Target, the head-tail joining protein from Halomonas: MSFSDLSDRLDEAVMEHLADTQSGTYTPATGDPVTLPVIVERDVERTVGGYQGTVVERRTELSVLLADLPDAKRGETITVGSDTWVLETPLANDGRWITWKVKPERP

Starting antibody Fv, numbered sequentially along each chain: VH: EVQLQQSGAELVRPGASVKLSCKASGYTFTDYFMHWVKQTPVHGLEWIGAIDPYDGEVVYNQKFKGKATLTADISSTTAYMELRSLTSEDSAVYFCISYNILGPDDYWGQGTTLTVSS VL: DIVMTQSPSSLAVSAGEKVTLSCKSSQSFSGSSPLKSYLAWYQQKPGLSPTLLIYWISTRQSGVPDRFTGSGSGTDFTLTITSVQAEDLAVYYCKQGDLKWTFGGGTKLEIK

Modelled complex:
């Protein structure tokens, strides 16, 4: 098998890892902080996915690997660089990445 | 064991409102989103919206904004859907679904039949 | 807004036959940041509530027989049943989304 590895890597793990991944620090309610790869997308415009009409929301989305944070809780924080983000709402889980809606710890 | 017990069948007149309930047990009510789905023979399954019992925030399918209002009562672990200004087109089976995005995992209620008849 | 189109709307097959059910989306899921969610398949037997059959395009829910296989990418997704049994009489729905849901119109499978 020549491994269409390049294609598989480009489609899923590699592209998300390499292009947008940063180092973050997760601070659990109990236990030690954990350093993990994080993807942060700031000022994302989202529409309601309804059949008609649109509502636009600007939000920050933060993605972590399911394997790293399978049981993260709302209200917990992840720090990326100088920004600390509060986990607000889980939005999606593709079996590898979990995407959270986040808000800044301090406005 | 997770269970969602929905309220019984409803027969209502056009123009009225109805409030359907979905009593949850067997899990932490605030951990999972509660979704509502309409089923008719013509359209199959249609997503109405979801409520996050943790903070009461709701996301609606735009088609059902103004028709449906979703609420949740944490103390009774019960989700509610109110349908207003009923017409015959609102006659359907309505399901509540407890959905864990982090699983993913879901549990469906047994359905409530709503008949709007003059 | 995403539209999910299933085909065929119904079919009847003999027990033991292979069937392939199609679900097509109006938009690709890859590259859509807020909708990093994948396709699921639901089975609804007569008189019962729907049950989750396949999630993340191809992952079987616990207890689902091996004869059910999900596949696809981009906008084109399929559910394949490799040896249909009498108990597979149901309507099959595809669904897109984790937080906001869109269902396909369903495919009714009958066993001759």
């Amino acid at each position: 098998m020549s491994f269409s590895d390049l294609s598989d890597r480009l489609d899923e793990a590699v592209m998300e890892h390499l292009a947008d991944t940063q180092s973050g620090t997760y601070t659990p309610a109990t236990g030690d902080p954990v350093t993990l790869p994080v993807i942060v997308e700031r000022d994302v415009e989202r529409t309601v996915g309804g059949y008609q009409g649109t509502v636009v929301e600007r939000r920050t989305e933060l993605s972590v690997l399911l394997a790293d944070l399978p049981d993260a809780k709302r209200g917990e924080t992840i720090t990326v660089g100088s920004d600390t983000w509060v986990l607000e709402t889980p939005l999606a889980n593709d079996g590898r990445w979990i995407t959270w809606k986040v808000k800044p710890e301090r406005p | 064991e997770v269970q969602l017990q929905q309220s019984g069948a409803e027969l209502v007149r056009p123009g009225a409102s109805v409030k359907l309930s979905c009593k949850a047990s067997g899990y932490t009510f605030t951990d999972y989103f509660m979704h509502w789905v309409k089923q008719t023979p013509v359209h199959g399954l249609e997503w109405i919206g979801a409520i996050d019992p943790y903070d009461g925030e709701v996301v609606y399918n735009q088609k059902f904004k103004g028709k449906a209002t979703l609420t949740a009562d944490i103390s009774s672990t019960t989700a509610y859907m109110e349908l207003r200004s009923l017409t015959s087109e609102d006659s359907a089976v309505y399901f509540c679904i407890s959905y864990n995005i982090l699983g993913p995992d879901d549990y469906w209620g047994q359905g409530t039949t709503l008949t709007v008849s003059s | 807004d995403i539209v999910m189109t299933q085909s065929p709307s119904s079919l009847a097959v003999s027990a033991g036959e292979k069937v392939t059910l199609s679900c097509k989306s109006s938009q690709s899921f890859s590259g859509s940041s807020p909708l990093k969610s994948y396709l699921a398949w639901y089975q609804q037997k007569p008189g019962l509530s729907p049950t989750l059959l396949i999630y993340w395009i191809s992952t079987r829910q616990s207890g689902v027989p091996d004869r059910f296989t999900g596949s696809g990418s981009g906008t084109d997704f399929t559910l394949t049943i490799t040896s249909v049994q009498a108990e597979d009489l149901a309507v099959y729905y595809c669904k897109q989304g984790d937080l906001k849901w869109t269902f396909g119109g369903g495919t009714k499978l009958e066993i001759k």

All structures and binding changes here come from computational predictions of the interface, not from measurement.

## Variant 1

In silico, heavy-chain Y54L/light-chain D98E should lower affinity for the target. In the starting design, our reference, heavy-chain Tyr54 lies against target Arg74, while light-chain Asp98 touches target Ala92 and hydrogen-bonds to the Asn93 backbone. The variant has no reliable pose. Leucine gives up an aromatic face suited to arginine, and glutamate may overreach the backbone partner; either could be responsible.

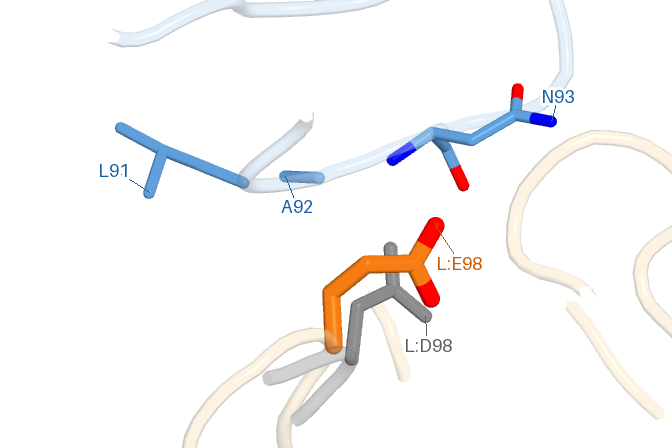
Light-chain D98E, overlaid on the earlier pose, near target Leu91, Ala92 and Asn93, with the old side chain gray, the new orange and the target blue. Throughout, dashed lines are the polar contacts of just the one model drawn; the text goes by what most predictions agree on, which may be fewer bonds.

## Variant 2

The predicted affinity of heavy-chain L102Y/light-chain L99I comes out far behind the reference. Heavy-chain Leu102 rests on target Pro90 and Ile98, its backbone bonded to Asn93; light-chain Leu99 only grazes target Leu91. The model cannot place the variant with confidence. Tyrosine's hydroxyl-tipped ring may fit poorly, though isoleucine's branching could also matter.

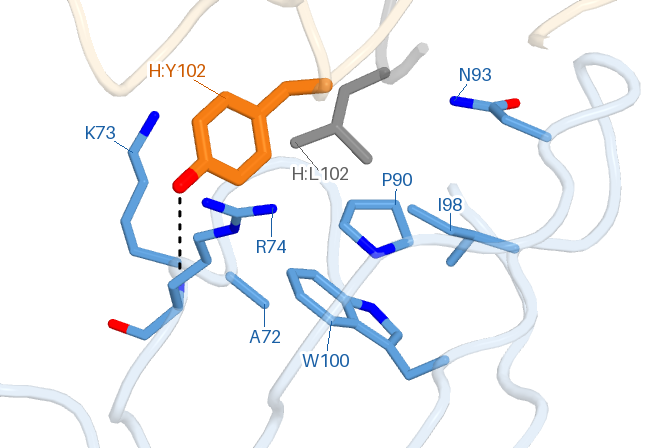
Heavy-chain L102Y near target Ala72, Arg74, Pro90, Asn93, Ile98 and Trp100.

## Variant 3

With light-chain P34K/W56S, the binder is predicted to grip the target worse. Light-chain Pro34 has no stable contact, but Trp56 covers target Asn93, Asp94 and Gly95 and hydrogen-bonds to the Asn93 backbone. The variant's pose is uncertain. Serine cannot replace that broad ring, a plausible cause, although losing proline may also loosen CDR-L1.

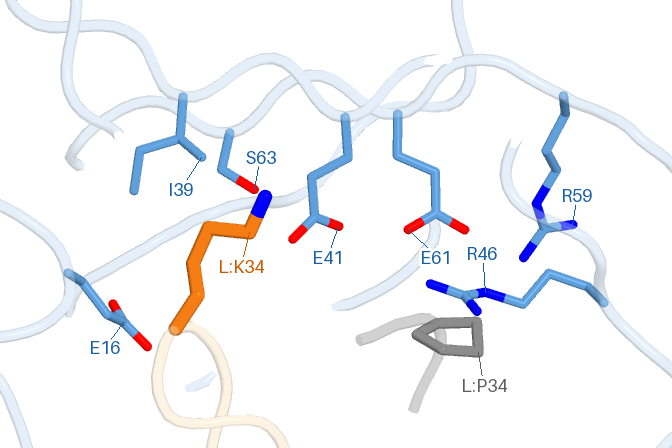
Light-chain P34K, overlaid on the earlier pose, near target Glu16, Ile39, Glu41 and Ser63.

## Variant 4

When heavy-chain D52G/I101F is applied, predicted binding weakens sharply. Heavy-chain Asp52 forms a salt bridge with target Arg74, and Ile101 sits against target Leu91 and Ala92, its backbone bonded to Asn93. No dependable pose emerges. Glycine removes the charge pairing and phenylalanine may crowd the strand, but their effects cannot be separated.

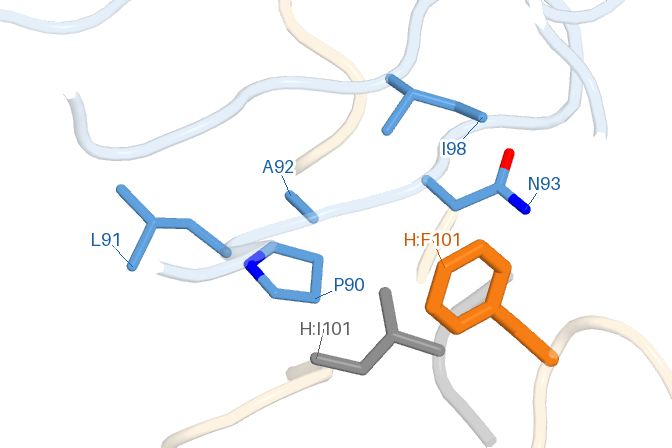
Heavy-chain I101F, overlaid on the earlier pose, beside target Pro90 to Asn93 and Ile98.

## Variant 5

Per the model, binding after heavy-chain Y54R/G103Y moves downward. Heavy-chain Gly103 only brushes target Asn93 in the reference, and the variant again lacks a trustworthy pose. Arginine in place of Tyr54 would put a positive charge beside target Arg74, so repulsion is possible, as is strain from replacing a flexible glycine.

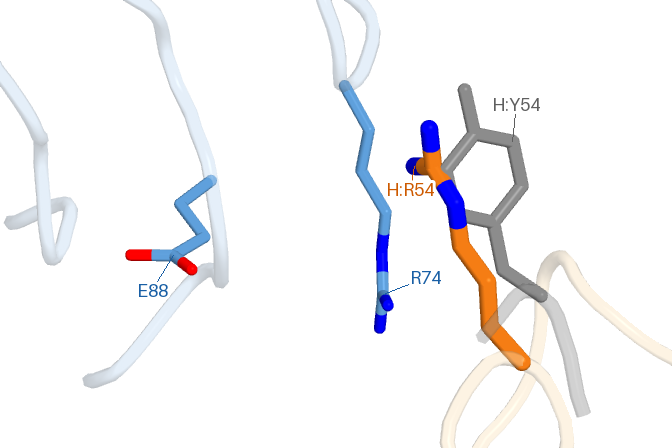
Heavy-chain Y54R near target Arg74 and Glu88.

## Variant 6

In silico, heavy-chain L102F/G103A should leave affinity about the same. Heavy-chain Phe102 keeps leucine's contacts and reaches target Trp100, Ala103 loses the faint touch on target Asn93, and Ile101 picks up target Pro90. An aromatic ring evidently can fit at 102, but the extra packing brings no clear gain.

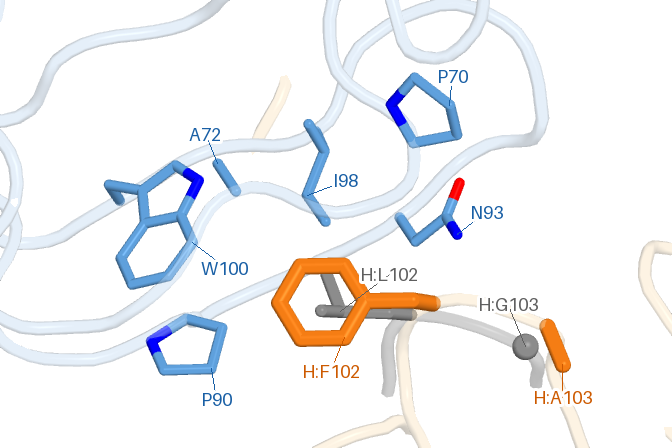
Heavy-chain L102F/G103A near target Pro90, Asn93, Ile98 and Trp100.

## Variant 7

The computed affinity of heavy-chain G103Y/light-chain S37D comes out even with the reference. Heavy-chain Tyr103, like glycine, hardly meets target Asn93. Light-chain Ser37 has no stable contact, whereas Asp37 pairs with target Arg96 but also presses against the like-charged Asp94, so attraction and repulsion may cancel. Tolerance of Tyr103 here shifts suspicion in variant 5 toward Y54R.

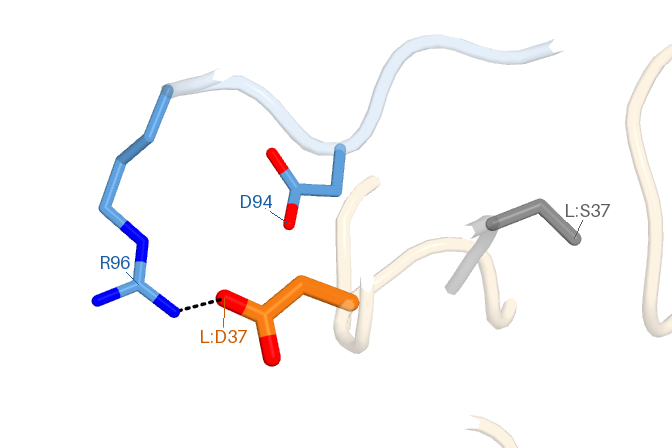
Light-chain S37D by target Asp94 and Arg96, with the old binder overlaid on the new pose.

## Variant 8

With heavy-chain Y32H/light-chain L35V, the binder is expected to grip the target better. Heavy-chain position 32 makes no lasting contact with either residue. Light-chain Leu35 has none either, but Val35 nestles against target Ala92, Asp94 and Trp97. Light-chain Ser32 also reaches target Thr99, and heavy-chain Ile101 reaches Pro90. The shorter side chain may let CDR-L1 settle closer, though its effect is not isolated. This variant becomes the reference.

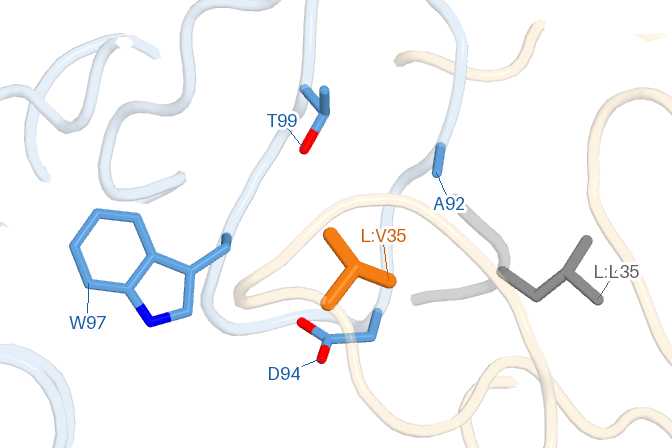
Light-chain L35V by target Ala92, Asp94, Trp97 and Thr99, with the old binder overlaid on the new pose.

## Variant 9

When heavy-chain D105S/light-chain Y38T is applied, modelled binding strengthens. Heavy-chain position 105 has no stable target contact before or after. Light-chain Tyr38, originally against target Asp94, only skims Asn93 in the current reference, and threonine does likewise. The contacts do not explain the gain. Both changes carry forward into the new reference.

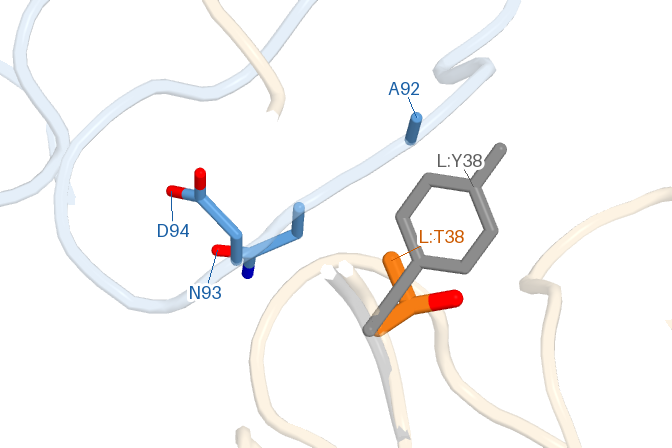
Light-chain Y38T near target Ala92, Asn93 and Asp94.

## Variant 10

Per the model, binding after light-chain P34Q/K36H moves neither up nor down. Light-chain Pro34 now lies against target His17, Ile39, Ser63 and Trp97; glutamine retains these and hydrogen-bonds to Ser63. Light-chain His36 keeps the backbone bond to target Asp94 but drops lysine's salt bridge to Glu16. Some heavy-chain contacts also go, and gains and losses may balance.

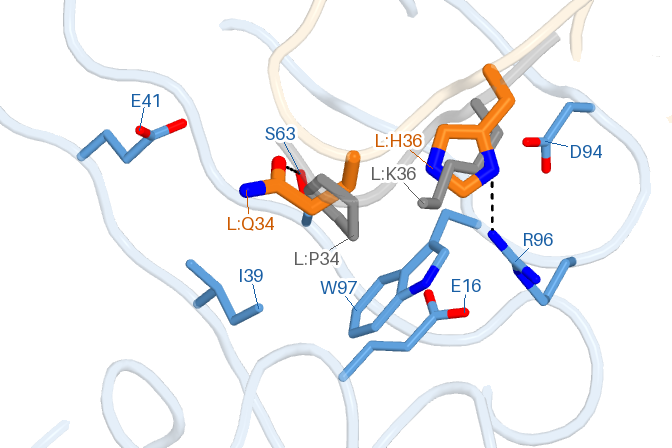
Light-chain P34Q/K36H near target Glu16, Ile39, Ser63, Asp94 and Trp97.

## Variant 11

In silico, heavy-chain V59T/light-chain V35S should not appreciably alter affinity. Heavy-chain position 59 stays in glancing contact with target Gly49. Light-chain Ser35 still touches target Ala92 and Trp97, and trades valine's packing against Asp94 for hydrogen bonds to the Asp94 and Trp97 backbones. Small size may matter more than hydrophobicity here.

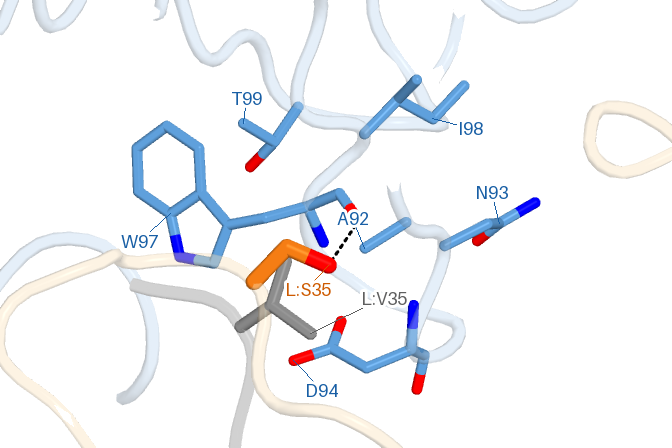
Light-chain V35S near target Ala92, Asp94 and Trp97.

## Variant 12

The predicted affinity of heavy-chain I101L/L102F comes out level with the reference. Heavy-chain Leu101 preserves isoleucine's contacts and adds packing against target Asn93 and Ile98. Heavy-chain Phe102 extends to target Pro70 but loses its backbone bond to Asn93, which may offset the wider nonpolar contact.

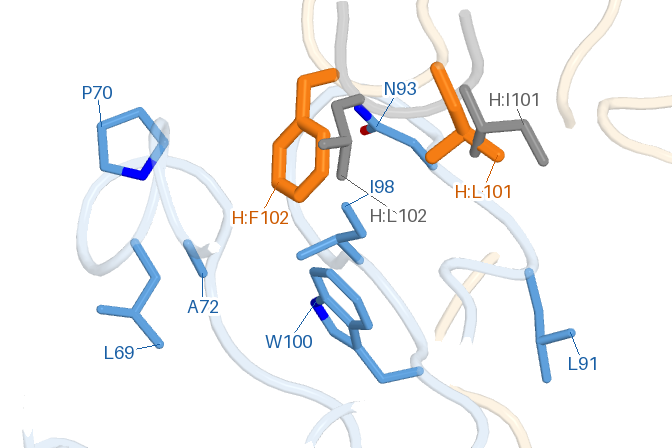
Heavy-chain I101L/L102F near target Pro70, Leu91, Asn93, Ile98 and Trp100.

## Variant 13

With heavy-chain V59Y/G103A, the modelled grip is about the same. Heavy-chain Tyr59 swaps a faint touch on target Gly49 for one on Thr89, and Ala103, like glycine, only grazes target Asn93. Nearby framework contacts rearrange, but both changed positions appear too peripheral to matter much.

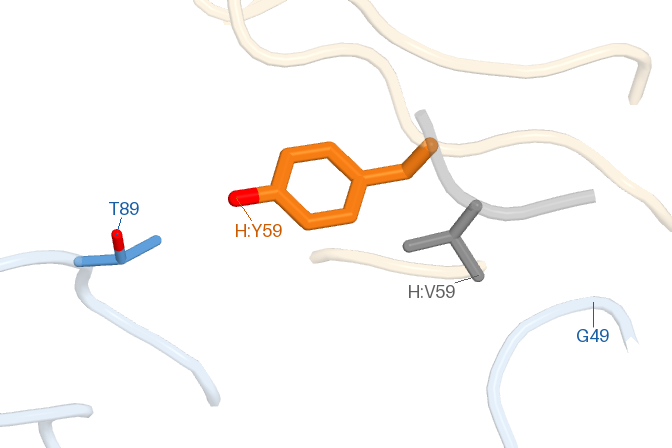
Heavy-chain V59Y near target Gly49 and Thr89.

## Variant 14

When heavy-chain L102Q/light-chain K100Q is applied, contact with the target should strengthen. Heavy-chain Gln102 leaves target Pro90 but keeps Ile98, Trp100 and the backbone bond to Asn93, while reaching Asp71 and hydrogen-bonding to the Ala72 backbone. Glutamine may suit this site because its stem packs while its amide finds a polar partner.

At light-chain position 100, the hydrogen bond moves from the backbone of target Thr47 to that of Gly49, and heavy-chain Gln62 shifts its own bond from target Thr54 to Gly50. Either change could supply the gain, and the pair becomes the reference.

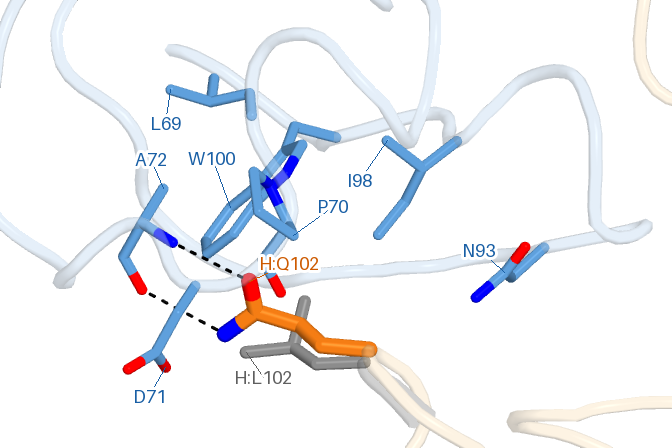
Heavy-chain L102Q near target Asp71, Ala72, Asn93, Ile98 and Trp100.

## Variant 15

Per the model, binding after heavy-chain E57D/light-chain S32G holds steady. Neither acid at heavy-chain 57 engages the target consistently. Light-chain Gly32 gives up serine's hydrogen bond to target Glu41 and only brushes Arg46 and Glu61, suggesting that this bond is dispensable.

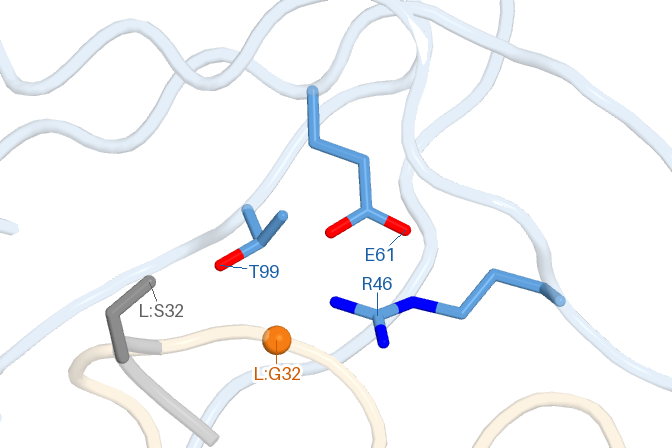
Light-chain S32G near target Arg46, Glu61 and Thr99, with the old binder overlaid on the new pose.

## Variant 16

In silico, heavy-chain N100D/light-chain I57V should leave affinity essentially unchanged. Neither position has a stable target contact before or after. Light-chain Ser32 gains packing and a hydrogen bond with target Thr99, to no evident benefit.

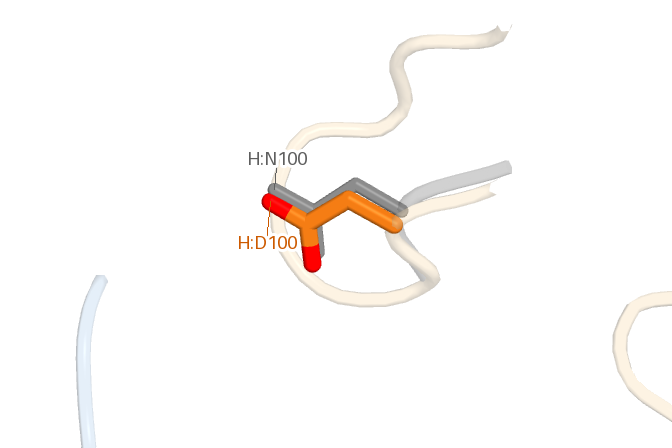
Heavy-chain N100D, with no target residue close enough to draw.

## What the predictions favor

The best design is variant 14, which carries heavy-chain Y32H/L102Q/D105S and light-chain L35V/Y38T/K100Q. Its modelled interface is confident, and it is predicted to bind far better than the start.

Final sequence: VH: EVQLQQSGAELVRPGASVKLSCKASGYTFTDHFMHWVKQTPVHGLEWIGAIDPYDGEVVYNQKFKGKATLTADISSTTAYMELRSLTSEDSAVYFCISYNIQGPSDYWGQGTTLTVSS VL: DIVMTQSPSSLAVSAGEKVTLSCKSSQSFSGSSPVKSTLAWYQQKPGLSPTLLIYWISTRQSGVPDRFTGSGSGTDFTLTITSVQAEDLAVYYCKQGDLQWTFGGGTKLEIK

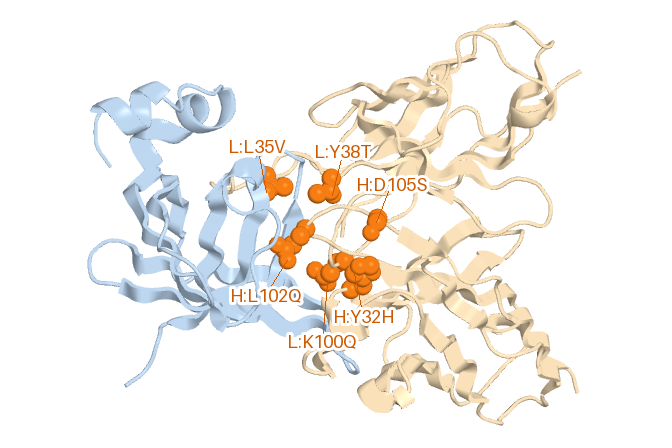
The final complex, with the target pale blue, the binder pale orange and side chains that differ from the start as orange spheres.

The predictions favor a binder that surrounds the target's Pro90 to Gly95 stretch. An aliphatic residue at heavy-chain 101, isoleucine or leucine, packs along it. The heavy-chain 101 and 102 backbones hydrogen-bond to target Asn93, whose own backbone is held by light-chain Trp56 and Asp98. Target Arg74 is met by an acid and an aromatic ring, heavy-chain Asp52 and Tyr54.

Heavy-chain 102 accepts leucine or phenylalanine, but the best design uses glutamine, which combines packing with a bond to the target Ala72 backbone. Light-chain 35 suits a small residue, valine or serine, beside target Trp97. Light-chain Gln100 and heavy-chain framework residues Tyr60, Gln62, Lys65 and Gly66 line the target's Gly49 to Thr54 segment, with several bonds to its backbone.

The predictions argue against removing the partners of target Arg74, shrinking light-chain Trp56, lengthening light-chain Asp98, or placing phenylalanine at heavy-chain 101 or tyrosine at 102. Each warning comes from paired changes without a reliable pose, so individual blame remains uncertain. Added bulk at peripheral heavy-chain 59 and 103, or an acid beside target Asp94, shows no predicted benefit in the pairs tried.